# Nanobody variants against a DUF4404 domain-containing protein

The target was a DUF4404 domain-containing protein from Thalassospira, possibly a single domain of it.

Target sequence: MTQTLGQLIADAQQAYADAAATYQNATIDQKLKSKPELDKAASLLTSLQAKQLDNAKQVDDADVAEMAKLRQQVNDAAALQQGLAKLVSILVKFV

Starting nanobody (VHH), numbered sequentially: QVQLVETGGGLVQPGGSLRLSCTASGYTSDIYIDNWVRQAPGKGLEWLSGISDDGINIYYVDSVKGRFTISRDNAKNTLYLQMNSLQPDDTAVYFCARTAFDYSSNTLLQYWGQGTQVTVSS

Predicted complex (target, then binder):
Amino acid sequence: MTQTLGQLIADAQQAYADAAATYQNATIDQKLKSKPELDKAASLLTSLQAKQLDNAKQVDDADVAEMAKLRQQVNDAAALQQGLAKLVSILVKFV
Amino acid sequence: QVQLVETGGGLVQPGGSLRLSCTASGYTSDIYIDNWVRQAPGKGLEWLSGISDDGINIYYVDSVKGRFTISRDNAKNTLYLQMNSLQPDDTAVYFCARTAFDYSSNTLLQYWGQGTQVTVSS
Repeated sequence: MTQTLGQLIADAQQAYADAAATYQNATIDQKLKSKPELDKAASLLTSLQAKQLDNAKQVDDADVAEMAKLRQQVNDAAALQQGLAKLVSILVKFV
Repeated sequence: QVQLVETGGGLVQPGGSLRLSCTASGYTSDIYIDNWVRQAPGKGLEWLSGISDDGINIYYVDSVKGRFTISRDNAKNTLYLQMNSLQPDDTAVYFCARTAFDYSSNTLLQYWGQGTQVTVSS
């Protein structure tokens, strides 16, 4: 299914919100492991929201598929760092 | 709810320095990142720098690295931007912004200050 950049960023914002909720309830070791990527994702999202992006631009189907997959990972504290790393890798492409 | 207020803007000669402050009041979660963003005349918003809630993770756009320094003082709920080597194209309204996770709605919220004018002119 084709998705725009604006829709991908909105999905990324929701993925970050889900990740933050998971982080809040994670163990201390899981928090230490995930905090750098959580903060990096937030910084990238803020940067993208400040830019004048072409939100109608169509995005790569691979990035759409990775977004769907990482959203499952960020709901699981044991996979949280991995999900956040994937989110960062997608967002960096558009900064 | 959180309110952000910027201070420290003004007129400065090229090569000069200014320190901007942003004081936060009210409540957000302990998961957030604070940012400086500017808007030059006739241009869109340009993100400059971000700092995590604990101050450990700091980020800059390439154009300001080495000239601008973001910092925070959590005892005073204050975010700073030290700007050195200012040039005329740094002229803009400077905003602080907080991107925070809101526990009650499980959503990401952004809060913005009113902005402070920085003018670099000989």

All structures and binding effects described here were computed, not measured in a laboratory.

## CDR2 and CDR3 against the target helices

S52D changed a serine in the binder's CDR2 that rested against target D39. The variant ranked lower than the starting design. It could not be placed reliably on the target, plausibly because the new carboxylate was repelled by that of D39.

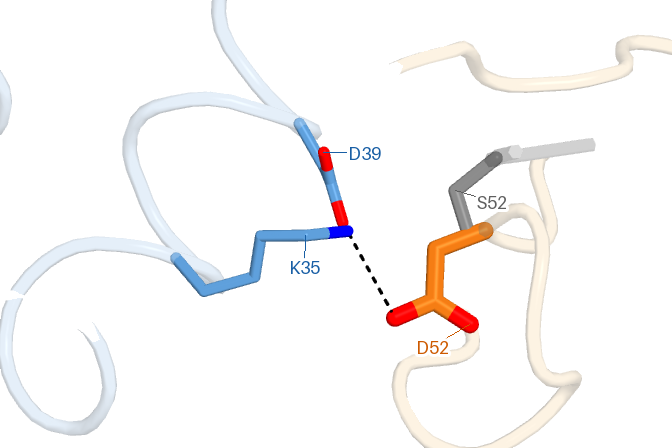
S52D near target K35 and D39, with the old side chain gray, the new one orange and target residues blue. Dashes in these pictures mark polar contacts in a single prediction; some don't hold up in repeat predictions, and the text doesn't count them.

Q110N shortened a CDR3 side chain that hydrogen-bonded to target Q49. The calculation disfavored it, and its binding geometry was uncertain. Asparagine keeps the amide but is one methylene shorter, so it may have fallen short of Q49.

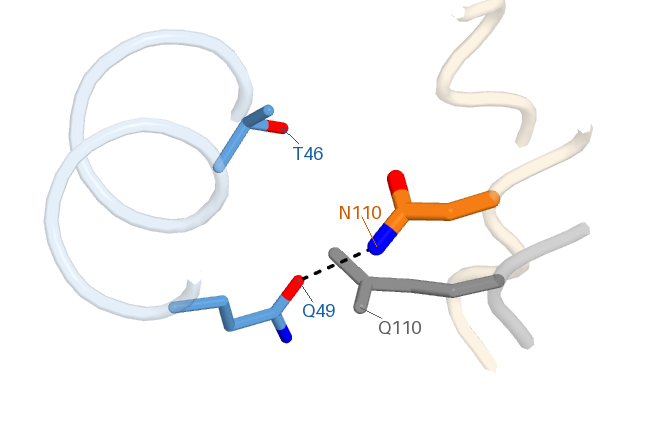
Q110N with target T46 and Q49.

F101D replaced a CDR3 ring lying across target A17, A20 and A21. The result was a predicted loss, with no dependable model of the complex. These alanines form a nonpolar helix face, which probably could not compensate a carboxylate for shedding its water.

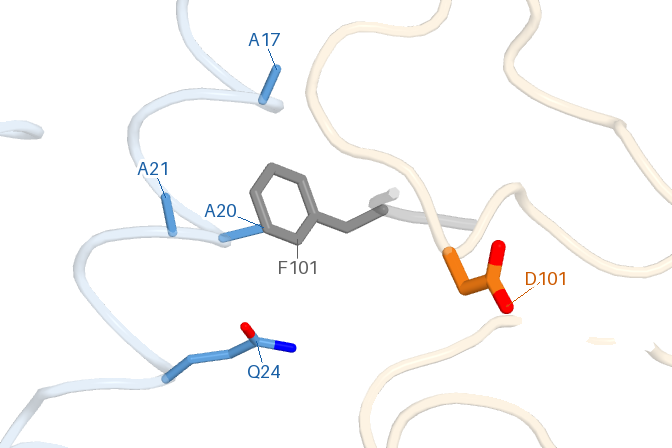
F101D with target A17, A20, A21 and Q24.

Y59W enlarged a CDR2 residue that touched target K40 and S43 and hydrogen-bonded to the K40 backbone. The ranking was about unchanged, and tyrosine was retained. Tryptophan contacted D39, K40 and S43 without the hydrogen bond, so added packing may have offset the lost bond.

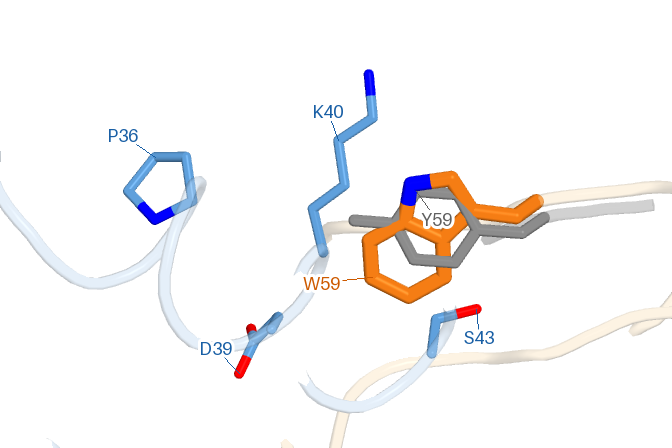
Y59W with target D39, K40 and S43.

S52F put an aromatic ring in place of the serine beside target D39. This variant was a poorer predicted binder, and its placement was unresolved. Together with S52D, it suggested that the site suits a small, neutral side chain.

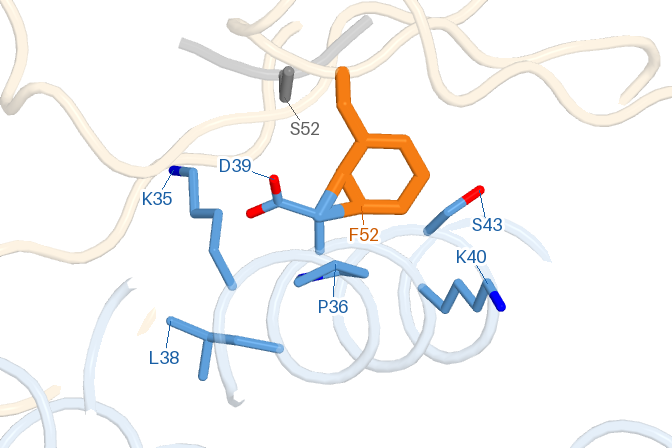
S52F with target K35, D39 and S43.

## Position 99 and the loops facing target Y23 and D39

T99L exchanged a CDR3 threonine, hydrogen-bonded to target T46, for leucine. The predicted gain was large, and the variant became the running best. Leucine settled against target A42, while both the bond to T46 and the one between binder Q110 and target Q49 were lost. Covering nonpolar surface around A42 probably outweighed these polar interactions.

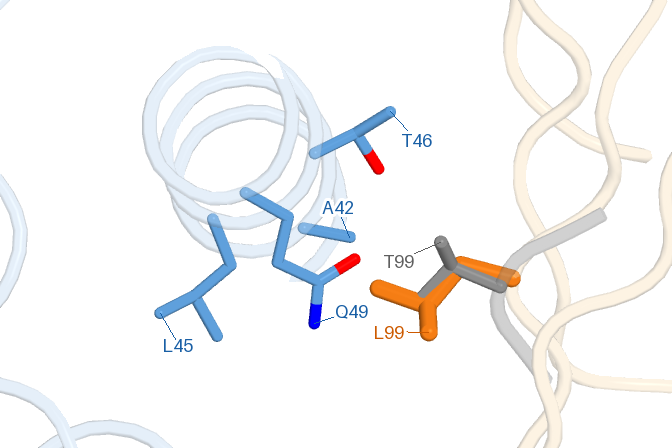
T99L with target A42, L45, T46 and Q49.

I31Y altered a CDR1 isoleucine that, in the T99L design, contacted target A20, Y23 and Q24. It ranked far below the running best. No reliable arrangement emerged, so crowding by the larger, more polar tyrosine was only a possible explanation.

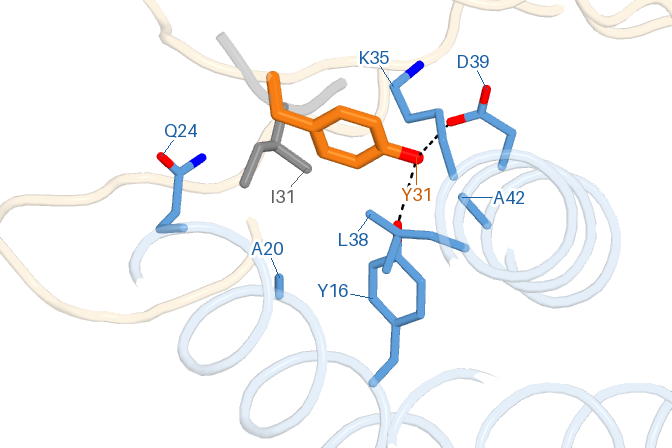
I31Y with target Y16, A20, Q24 and L38.

D54F removed a CDR2 aspartate that formed a salt bridge with target K35 but also lay near the like charge of target D39. The calculation strongly disfavored the edit and left its contacts undefined. Losing the salt bridge and putting a bulky ring among charged residues may have cost more than relieving the repulsion gained.

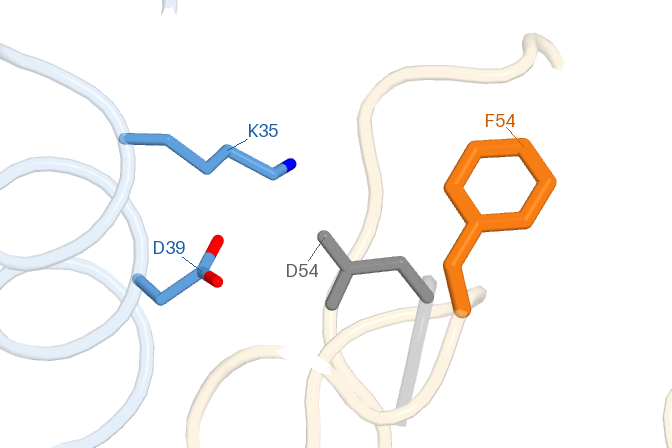
D54F with target K35 and D39.

N57M replaced a CDR2 asparagine that lay against target D39 and hydrogen-bonded to it. The modelled interaction became weaker. Methionine touched target P36 and D39 without that bond, and binder Y59 lost a contact it had made with D39 in the running best. The carboxylate probably needed a hydrogen-bond donor more than a nonpolar neighbor.

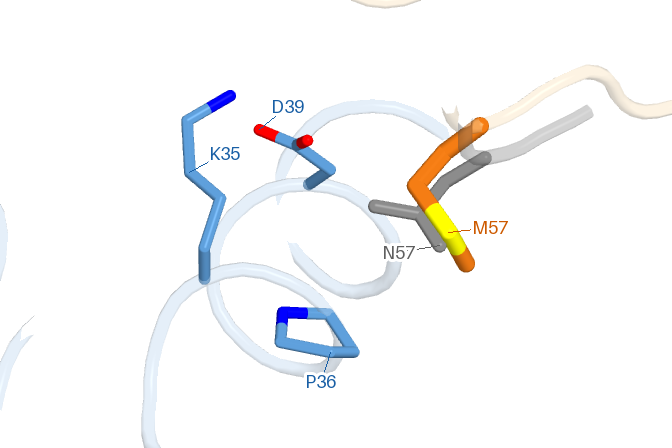
N57M with target K35, P36 and D39.

L99R substituted arginine for the leucine next to target A42. A large predicted loss followed, and the complex could not be modelled with confidence. A long, charged side chain was probably hard to bury at a site where leucine had also outranked polar threonine.

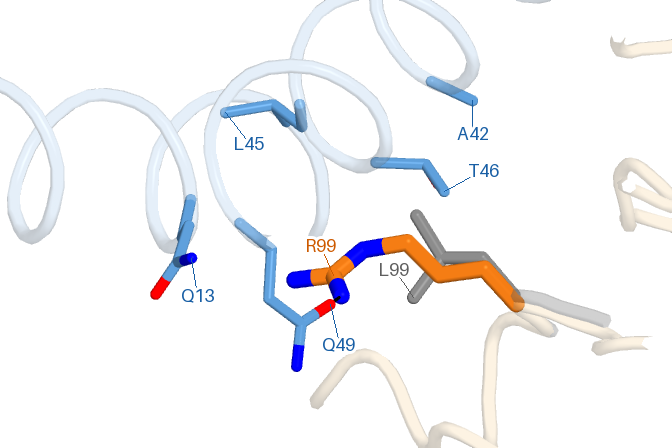
L99R with target A42, L45, T46 and Q49.

N57V placed a short, branched side chain where asparagine hydrogen-bonded to target D39. It ranked lower than the running best. Like methionine, valine contacted target P36 and D39, while the hydrogen bond and binder Y59's contact with D39 disappeared. The same result from two different nonpolar shapes pointed to the missing amide as the likely cause.

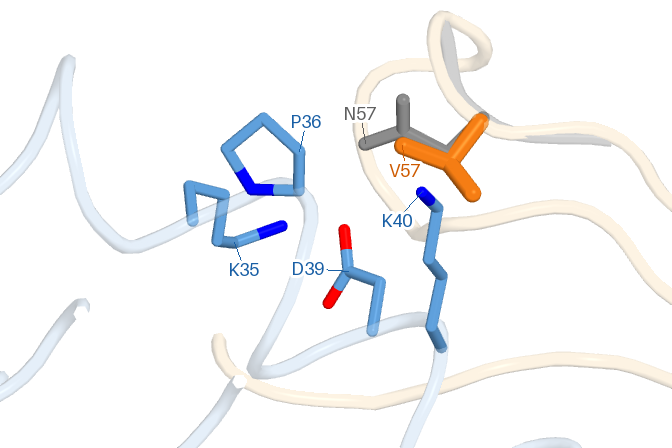
N57V with target P36, D39 and K40.

## The later CDR3 positions and CDR1 position 33

Y103M changed a CDR3 tyrosine that leaned on target Q24. The calculation showed no clear preference, so the edit was not carried forward. Methionine kept the Q24 contact, suggesting that it did not require an aromatic ring.

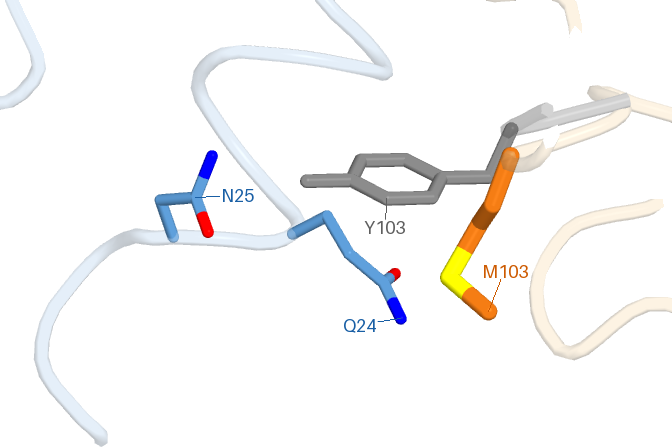
Y103M with target Q24 and N25.

Q110Y replaced the CDR3 glutamine, which by then only grazed target T46 and Q49. The edit was favored by the calculation and joined T99L in the running best. Tyrosine lay against Q49 and hydrogen-bonded to target Q13. Its long, rigid side chain probably helped by reaching both helical segments at once.

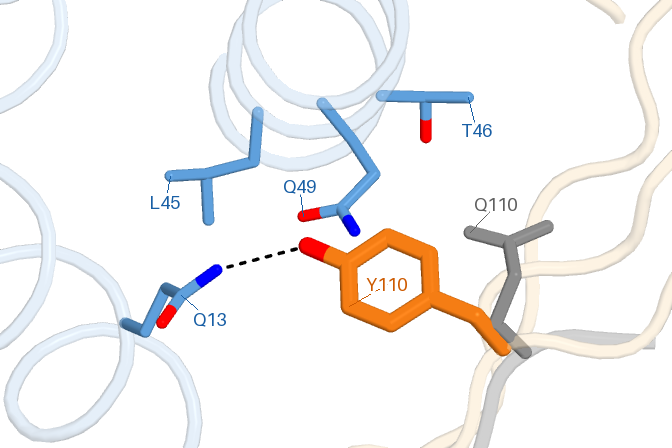
Q110Y with target Q13, T46 and Q49.

Y110T put threonine in place of the tyrosine spanning target Q13 and Q49. The variant was a much poorer predicted binder, with no well-defined binding mode. Threonine was probably too short to bridge these residues, consistent with the earlier loss on shortening glutamine to asparagine.

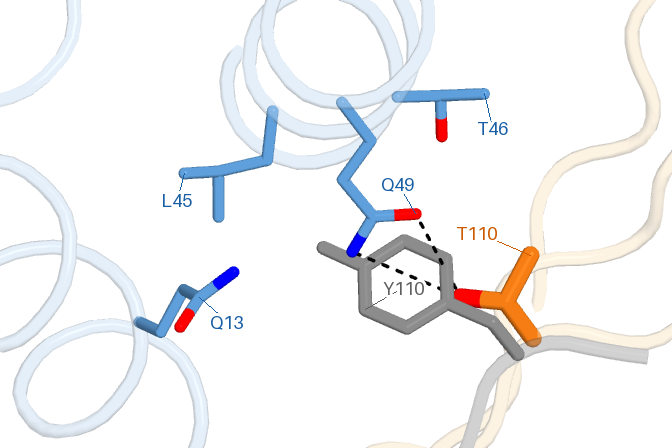
Y110T with target Q13, T46 and Q49.

I33F enlarged a CDR1 residue in contact with target A42 and S43. The modelled interaction became stronger, and the edit was added to the running best. Phenylalanine kept both contacts and extended to target D39, while binder D53 no longer lay close to the like charge of D39. Broader packing, reduced repulsion or both could account for the gain.

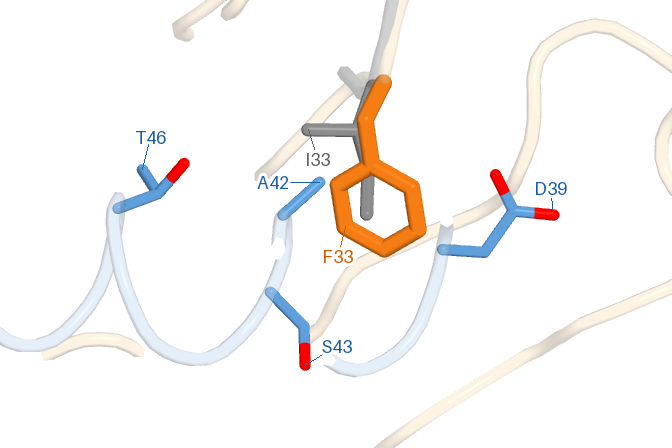
I33F with target D39, A42 and S43.

N106K introduced a positive charge at a CDR3 position that only brushed target A17 and A21. It ranked about level with the running best and was not kept. Lysine contacted A21, and binder Y103 gained a contact with A21 and a hydrogen bond to target N25. The contacts did not explain why these additions brought no predicted gain.

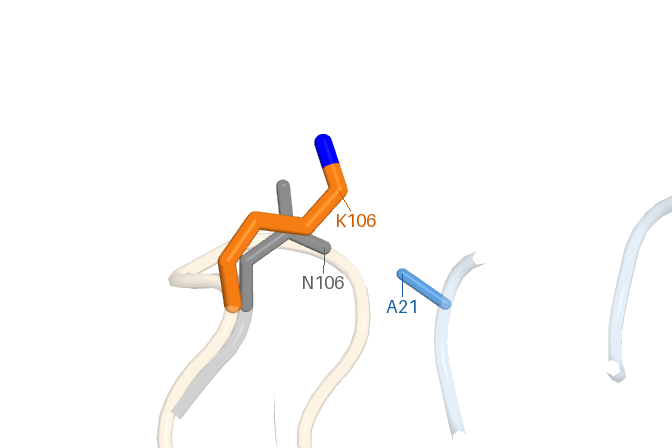
N106K with target A21.

L108Y replaced a CDR3 leucine nestled against target Q13, Y16 and A17. The variant ranked lower, and leucine stayed. Tyrosine contacted target Y16, A17 and A20, binder L99 gained a contact with Y16, and binder Y110 gained hydrogen bonding to target T46. However, binder F101 lost its contacts with A17, A20 and A21. The new ring probably displaced F101 from the alanine patch, at a cost the added contacts did not repay.

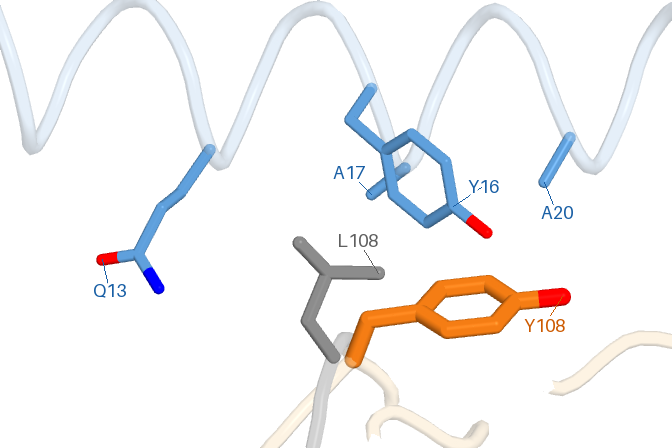
L108Y with target Q13, Y16, A17 and A20.

## The interface as a whole

The best design overall was I33F+T99L+Q110Y. It ranked far higher than the starting design, and its interface was predicted with confidence.

Final sequence: QVQLVETGGGLVQPGGSLRLSCTASGYTSDIYFDNWVRQAPGKGLEWLSGISDDGINIYYVDSVKGRFTISRDNAKNTLYLQMNSLQPDDTAVYFCARLAFDYSSNTLLYYWGQGTQVTVSS

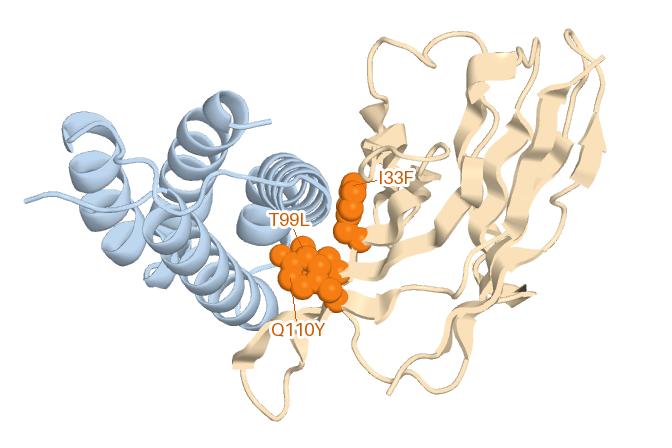
The final complex, with the target pale blue, the binder pale orange and the side chains of I33F+T99L+Q110Y as orange spheres.

The predictions favored a binder that covered the target's helical alanines with nonpolar side chains: L99 and F33 at target A42, F101 across target A17, A20 and A21, and the aliphatic I31 and L108 beside that patch. At position 110 they favored tyrosine, long enough to touch target Q49 and hydrogen-bond to target Q13. Near target K35 and D39 they preferred polar CDR2 residues: a small serine at 52, aspartate at 54 and an amide at 57. Positions 59, 103 and 106 each tolerated the one alternative tried. Binder N35, L45, W47 and D53 also contacted the target but were not varied.

The calculation disfavored arginine at 99 and aspartate at 101, where the target surface is nonpolar, as well as acid or bulk at 52 and hydrophobic replacements at 54 or 57. It also argued against shortening position 110 and against tyrosine at 31 or 108. Added contacts did not reliably improve predicted binding, particularly when a neighboring residue lost its own.